Substitutions in a nanobody designed against RsfS

The target was the ribosomal silencing factor RsfS from Pseudomonadota.

Target sequence: MNTEQLLILVEKVLDEKKAKDIKILDVRHLSSITDFMIVASGNTDRQVNALTQHVIQQAKIHGHQPLGEEGSQVGEWALVDLGDIIVHVMQPRIRDFYQLEKLWNDMDKETLFQSAAG

Starting nanobody (VHH), numbered sequentially along the chain: QLQLQESGPGLVKPSETLSLTCTVSGGIRLSSAFVWSWIRQPPGKGLEWIGHIIVFLSTNYNPSLKNRVTISVDTSKNQFSLKLSSVTAADTAVYYCARIGPGGGGIDSRGQGTLVTVSS

Every structure and every effect on binding described here was computed, and none was measured.

Trial 1 made G101P in the binder's CDR3, where Gly101 had no consistent contact with the target. The variant ranked worse than the starting design, which remained the current lead. It could not be placed on the target with confidence. Proline restricts the backbone far more than glycine does, so it may have excluded a shape the loop needed.

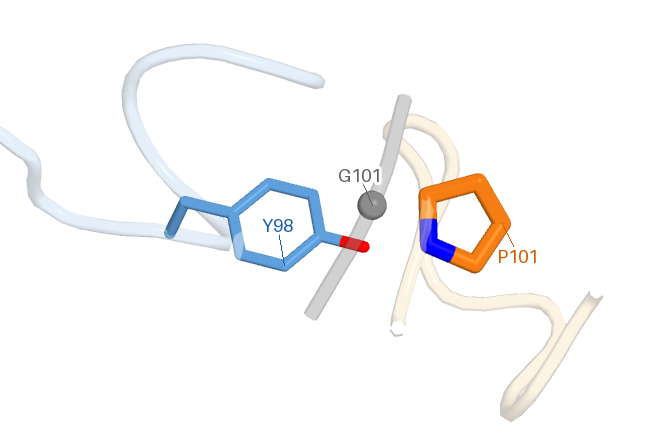
G101P is shown with target Tyr98, with the old side chain in gray, the new one in orange and the target in blue. Each close-up shows one of several predicted models, with close polar atoms joined by dashes; the text goes by what most predictions agree on, which may be fewer bonds.

Trial 2 made S31A + S32A in CDR1. Binder Ser31 had grazed target Thr34 and Ile86, while Ser32 had rested against target Asp81. The pair ranked far better and became the current lead. In a shifted pose, Ala31 lightly touched target Ile33, Met37 and Ile86, and Ala32 lay against both Asp81 and Ile86. Binder Arg29 gained hydrogen bonds to the target backbone at Ile33 and Gly83, and binder His52 met target Tyr98, although some packing elsewhere was lost. Removing the hydroxyls probably suited this largely nonpolar patch and let the loop settle, but neither substitution was tested alone.

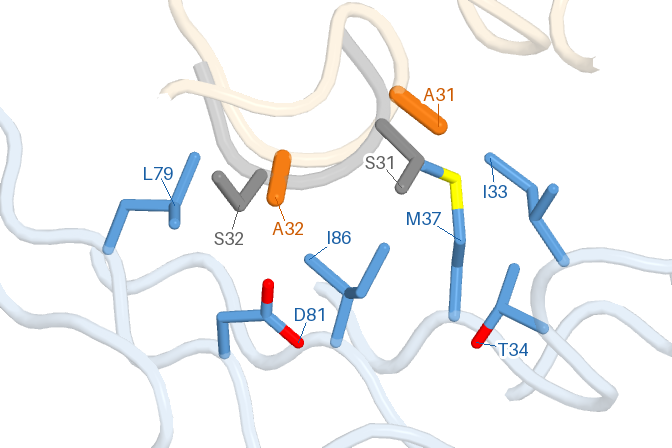
S31A + S32A is shown with target Ile33, Thr34, Met37, Leu79, Asp81 and Ile86.

Trial 3 combined F34G + G105S. Phe34 in CDR1 had packed against target Glu70, Trp77 and Leu79, whereas Gly105 in CDR3 had no regular partner. This combination ranked worse than the current lead. The pose moved, Gly34 only brushed Trp77, and Ser105 found no lasting contact. Loss of the aromatic ring was the likelier cause.

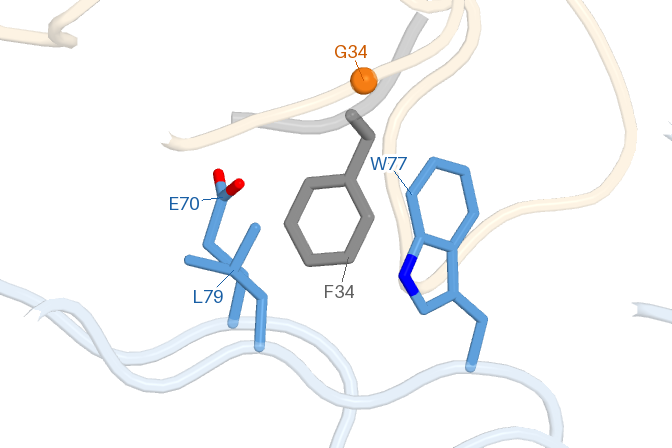
F34G, from F34G + G105S, is shown with target Glu70, Trp77 and Leu79.

Trial 4 made F34G alone, changing the same ring beside target Glu70, Trp77 and Leu79. It ranked far worse than the current lead. Again the pose shifted and Gly34 hardly reached Trp77, which also lost its contact with binder Ile54. Binder Pro102 moved against Trp77 but apparently could not replace the ring. The contacts did not explain why the drop had been smaller with G105S present.

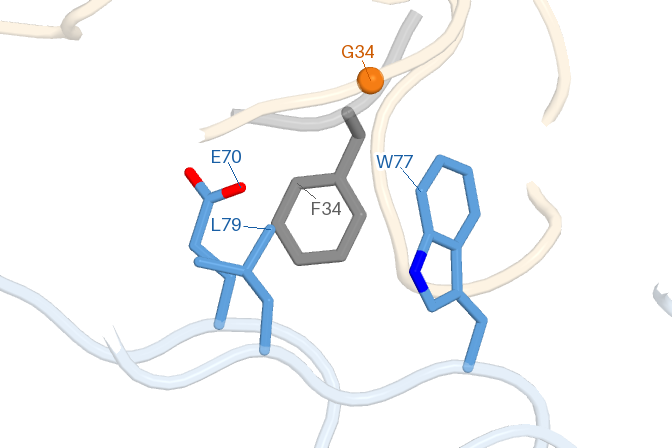
F34G is shown with target Glu70, Trp77 and Leu79.

Trial 5 tried F34S, putting a small polar side chain in place of the ring on that patch. The result ranked far worse. Ser34 still met target Trp77 but not Glu70 or Leu79, and binder Ala32 and Leu57 lost their contacts with target Ile86 and His88, respectively. Together with the glycine result, this suggested that the position needed a broad nonpolar surface.

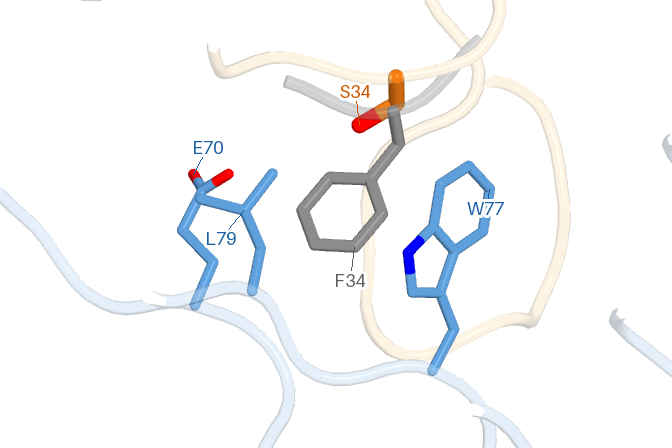
F34S is shown with target Glu70, Trp77 and Leu79.

Trial 6 made R29K + I54L. Arg29 in CDR1 had formed a salt bridge with target Asp81 and hydrogen bonds to the backbone of target Ile33 and Gly83. Ile54 in CDR2 had lain against target Trp77 and Tyr98. The variant ranked far worse. In its altered pose, Lys29 only skimmed Ile33 and Asp81, and Leu54 scarcely reached Tyr98. Lysine keeps the charge but lacks arginine's spread of hydrogen bond donors, and leucine branches at a different point from isoleucine. Either difference could have spoiled the fit.

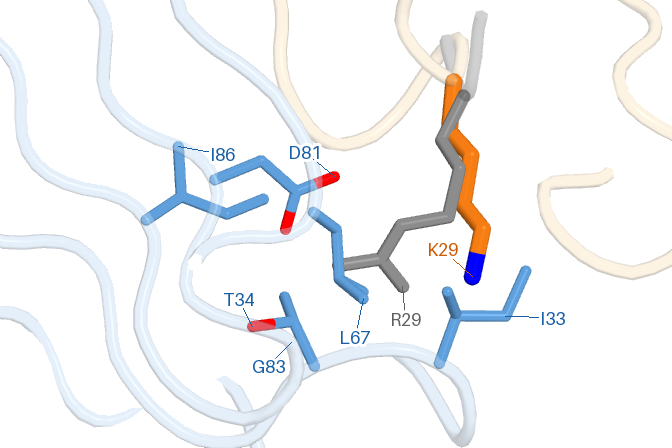
R29K is shown with target Ile33, Thr34, Leu67, Asp81, Gly83 and Ile86.

Trial 7 paired A31G + F34L. Binder Ala31 had made light contact with target Ile33, Met37 and Ile86, and Phe34 had covered target Glu70, Trp77 and Leu79. Against the current lead, the pair ranked far worse. Gly31 kept the light contacts, but Leu34 sat against target Trp77 and His88, and the pose changed so that binder Ile28 took over Glu70 and Leu79. Leucine may have been a poor replacement for a flat ring, or glycine may have loosened the loop.

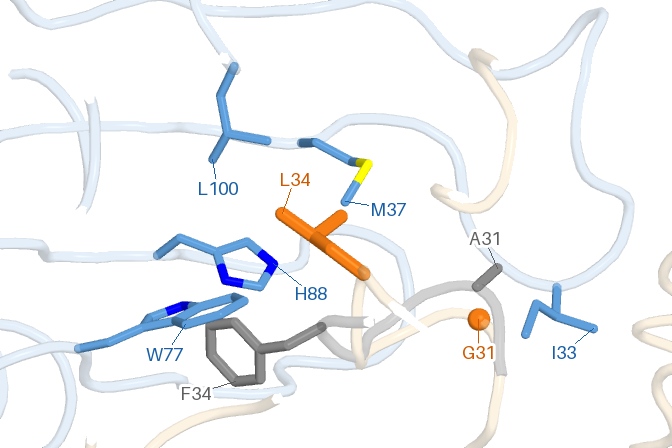
A31G + F34L is shown with target Ile33, Met37, Trp77, His88 and Leu100, with the old binder laid onto the new pose.

Trial 8 made A31G + A32G, removing the binder methyl groups near target Ile33, Met37, Asp81 and Ile86. This ranked far worse. Both glycines made only glancing contacts in a shifted pose, and in CDR2, His52 and Ser58 lost target Tyr98 while Leu57 lost target His88. Small size alone therefore seemed insufficient here. The alanine pair probably offered nonpolar contact and backbone restraint without the polarity of the serines.

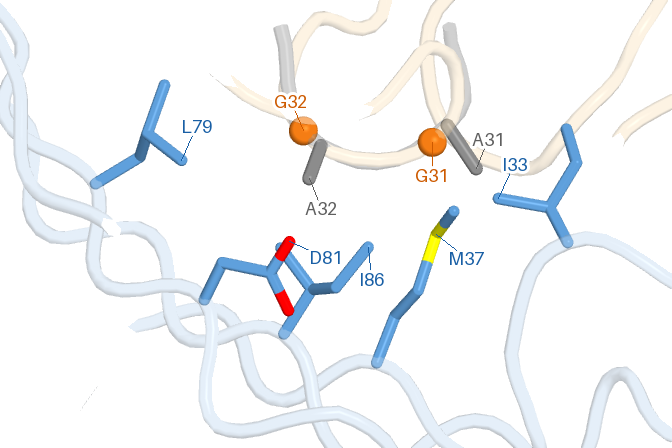
A31G + A32G is shown with target Ile33, Met37, Leu79, Asp81 and Ile86.

Trial 9 made L30I + G106E, in CDR1 and CDR3, respectively. Neither original residue had consistently touched the target. The variant ranked better and became the current lead, so both substitutions were carried forward. Ile30 and Glu106 also lacked steady partners, and the contacts did not explain the gain. An effect on loop shape was possible, but could not be assigned to either substitution.

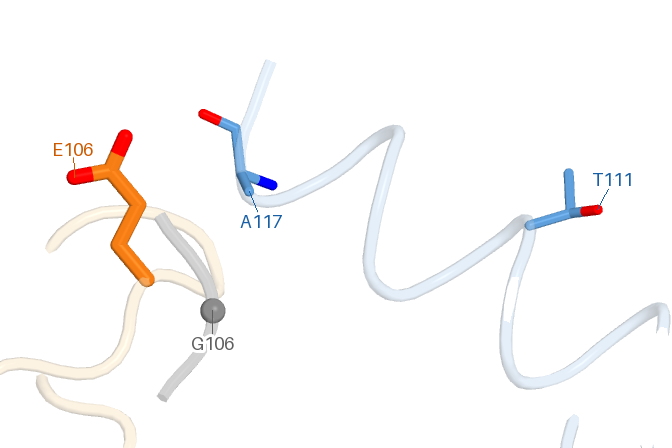
G106E is shown with target Thr111 and Ala117.

Trial 10 changed CDR3 with R99N + P102N. Arg99 had formed a salt bridge with target Glu70, and Pro102 had rested on target Gly71. The design ranked far worse than the current lead. Asn102 still met Gly71, but the short, neutral Asn99 had no stable target contact. Loss of the salt bridge was a plausible cause, though removing proline's rigidity may also have contributed.

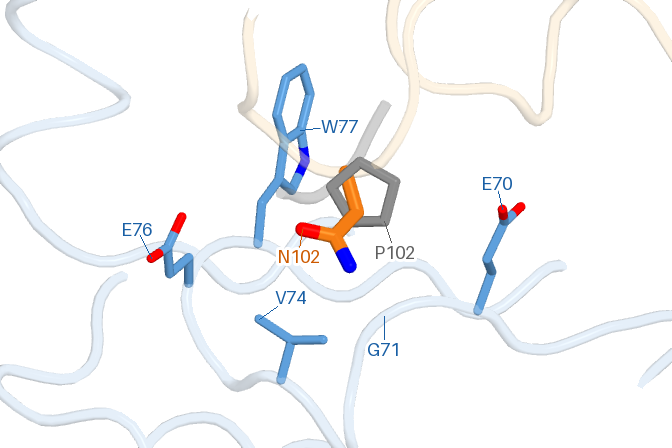
P102N is shown with target Glu70, Gly71, Val74, Glu76 and Trp77.

Trial 11 made A32S + F56G. Binder Ala32 had touched target Asp81 and Ile86, and Phe56 in CDR2 had packed against target Val27, Leu30, Ser31 and Met37. Together the substitutions ranked far worse. The pose moved, Gly56 made only faint contacts, and Ser32 met target Leu79 and Asp81. Binder Arg29 also lost its hydrogen bond to target Gly83. Stripping the ring from a mostly hydrophobic patch probably hurt, but its effect could not be separated from that of the restored serine.

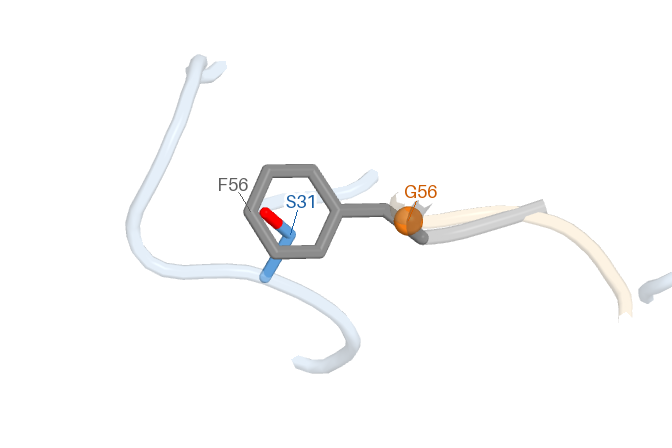
F56G is shown with target Ser31, with the old binder laid onto the new pose.

Trial 12 applied G101P to the current lead, in which binder Gly101 still had no regular target partner. This time it ranked far worse. Pro101 made no lasting contact either, so the contacts offered no explanation. The setback in two different backgrounds suggested that CDR3 needed a backbone conformation here that proline could not adopt.

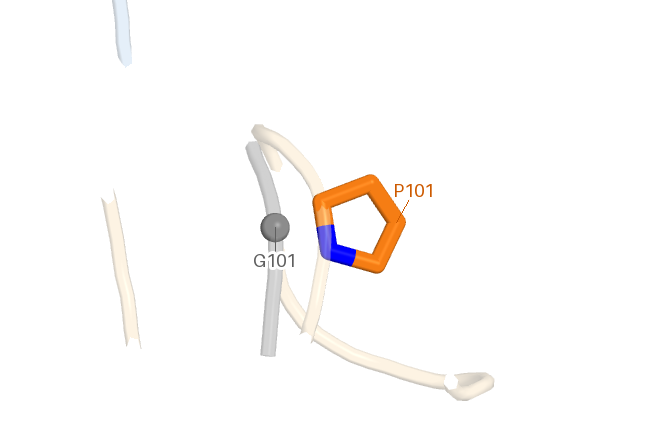
G101P is shown with no target residue close enough to be drawn.

Trial 13 made F34M + F56L. Binder Phe34 had met target Glu70, Trp77 and Leu79, and Phe56 had met target Val27, Leu30, Ser31 and Met37. The variant ranked far worse. Met34 touched target Trp77 and Ala78, giving up Glu70 and Leu79, while Leu56 kept the old partners. Binder Thr75 lost its hydrogen bond to target Ser31. Hydrophobic character apparently did not replace aromatic shape at one or both positions.

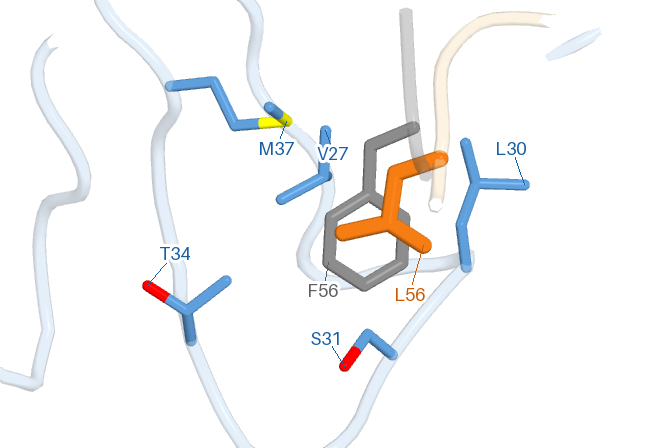
F56L is shown with target Val27, Leu30, Ser31, Thr34 and Met37.

Trial 14 made A33G in CDR1, where Ala33 had grazed target Leu79 and His88. It ranked better and became the current lead. Gly33 retained only a light touch on Leu79, and binder Asp108 no longer lay close to the like charge of target Glu70. Glycine may have permitted a small adjustment that eased this repulsion.

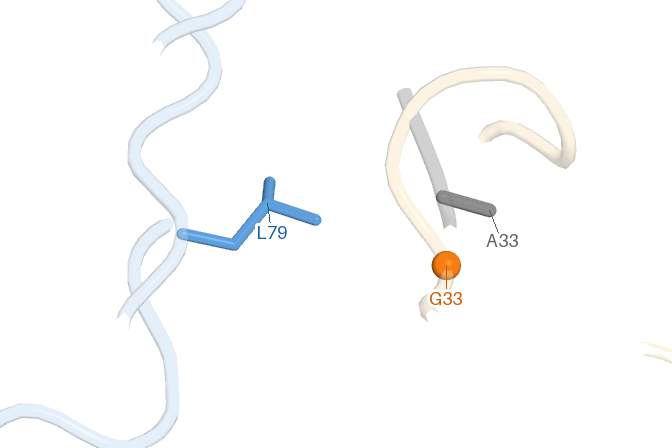
A33G is shown with target Leu79.

Trial 15 combined F34Y + F56M. Binder Phe34 had lain against target Glu70, Trp77 and Leu79, and Phe56 had by then reached target Phe113 as well as Val27, Leu30, Ser31 and Met37. The combination ranked worse than the current lead. Tyr34 preserved the ring's contacts and added hydrogen bonds to the backbone of Glu70 and Trp77, while Met56 kept every partner except Phe113. The new bonds may not have repaid the cost of taking a hydroxyl out of water, or methionine may have fitted less well. Tyrosine's own effect remained unresolved.

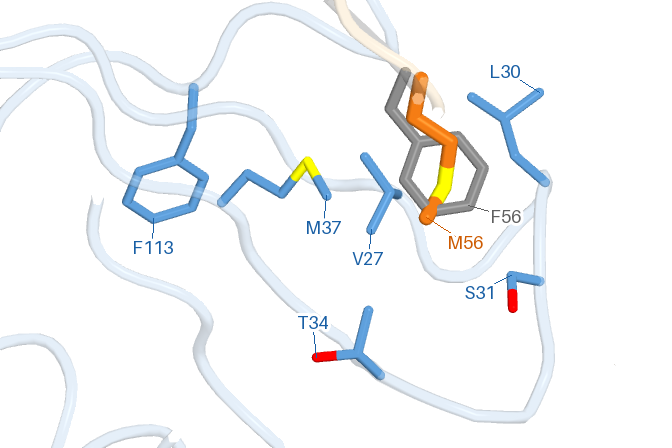
F56M is shown with target Val27, Leu30, Ser31, Thr34, Met37 and Phe113.

Trial 16 made F56I + R99D. Binder Phe56 had occupied the patch formed by target Val27, Leu30, Ser31, Met37 and Phe113, and Arg99 had paired with target Glu70. The variant ranked far worse, leaving the current lead in place. No reliable pose emerged, so new contacts could not be assigned. Aspartate would be expected to repel Glu70, and isoleucine may have filled the ring's space poorly.

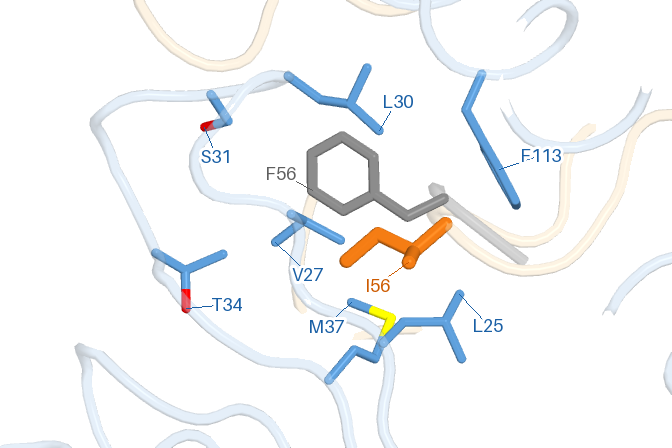
F56I is shown with target Leu25, Val27, Leu30, Ser31, Met37 and Phe113, with the variant laid onto the earlier design's pose.

The best design came from trial 14 and carried L30I + S31A + S32A + A33G + G106E. It ranked far better than the starting design, and its interface was predicted with confidence.

Final sequence: QLQLQESGPGLVKPSETLSLTCTVSGGIRIAAGFVWSWIRQPPGKGLEWIGHIIVFLSTNYNPSLKNRVTISVDTSKNQFSLKLSSVTAADTAVYYCARIGPGGGEIDSRGQGTLVTVSS

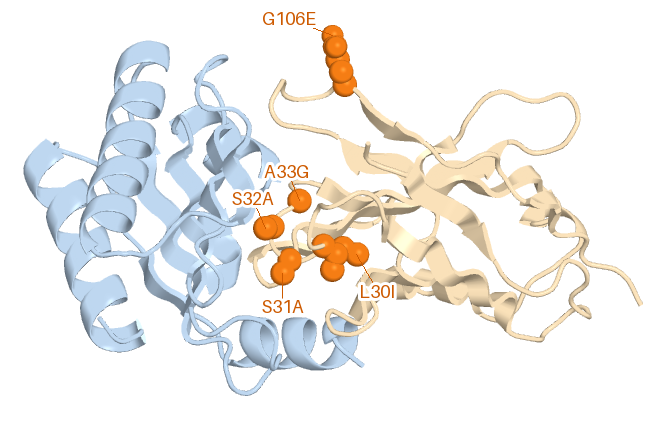
The final complex is shown with the target in pale blue, the binder in pale orange and the side chains that differ from the start as orange spheres.

The predictions favored a binder with phenylalanine on each of two largely hydrophobic patches: Phe34 against target Glu70, Trp77 and Leu79, and Phe56 against target Val27, Leu30, Ser31, Met37 and Phe113. They also favored arginines facing the target's acids, with Arg29 at Asp81 and the nearby backbone, and Arg99 at Glu70. The evidence was most direct for Phe34, since the others were changed only in pairs. Further contacts came from binder Val35 and Ile54 on target Trp77 and Tyr98, His52 and Ser58 at Tyr98, and Leu57 on target Leu25, Met37, Val39 and His88. In the framework, Thr75 met target Ser31 and Ile33, while Ser72 and Val73 met target Ala116.

Around those contacts, the predictions favored alanines at binder positions 31 and 32, glycine at 33, and Ile30 together with Glu106. They disfavored small residues at 34, proline at 101, and a pair of serines or glycines at 31 and 32. Every variant that replaced Arg29, Phe34, Phe56 or Arg99 ranked worse or far worse, even when the replacement was chemically similar.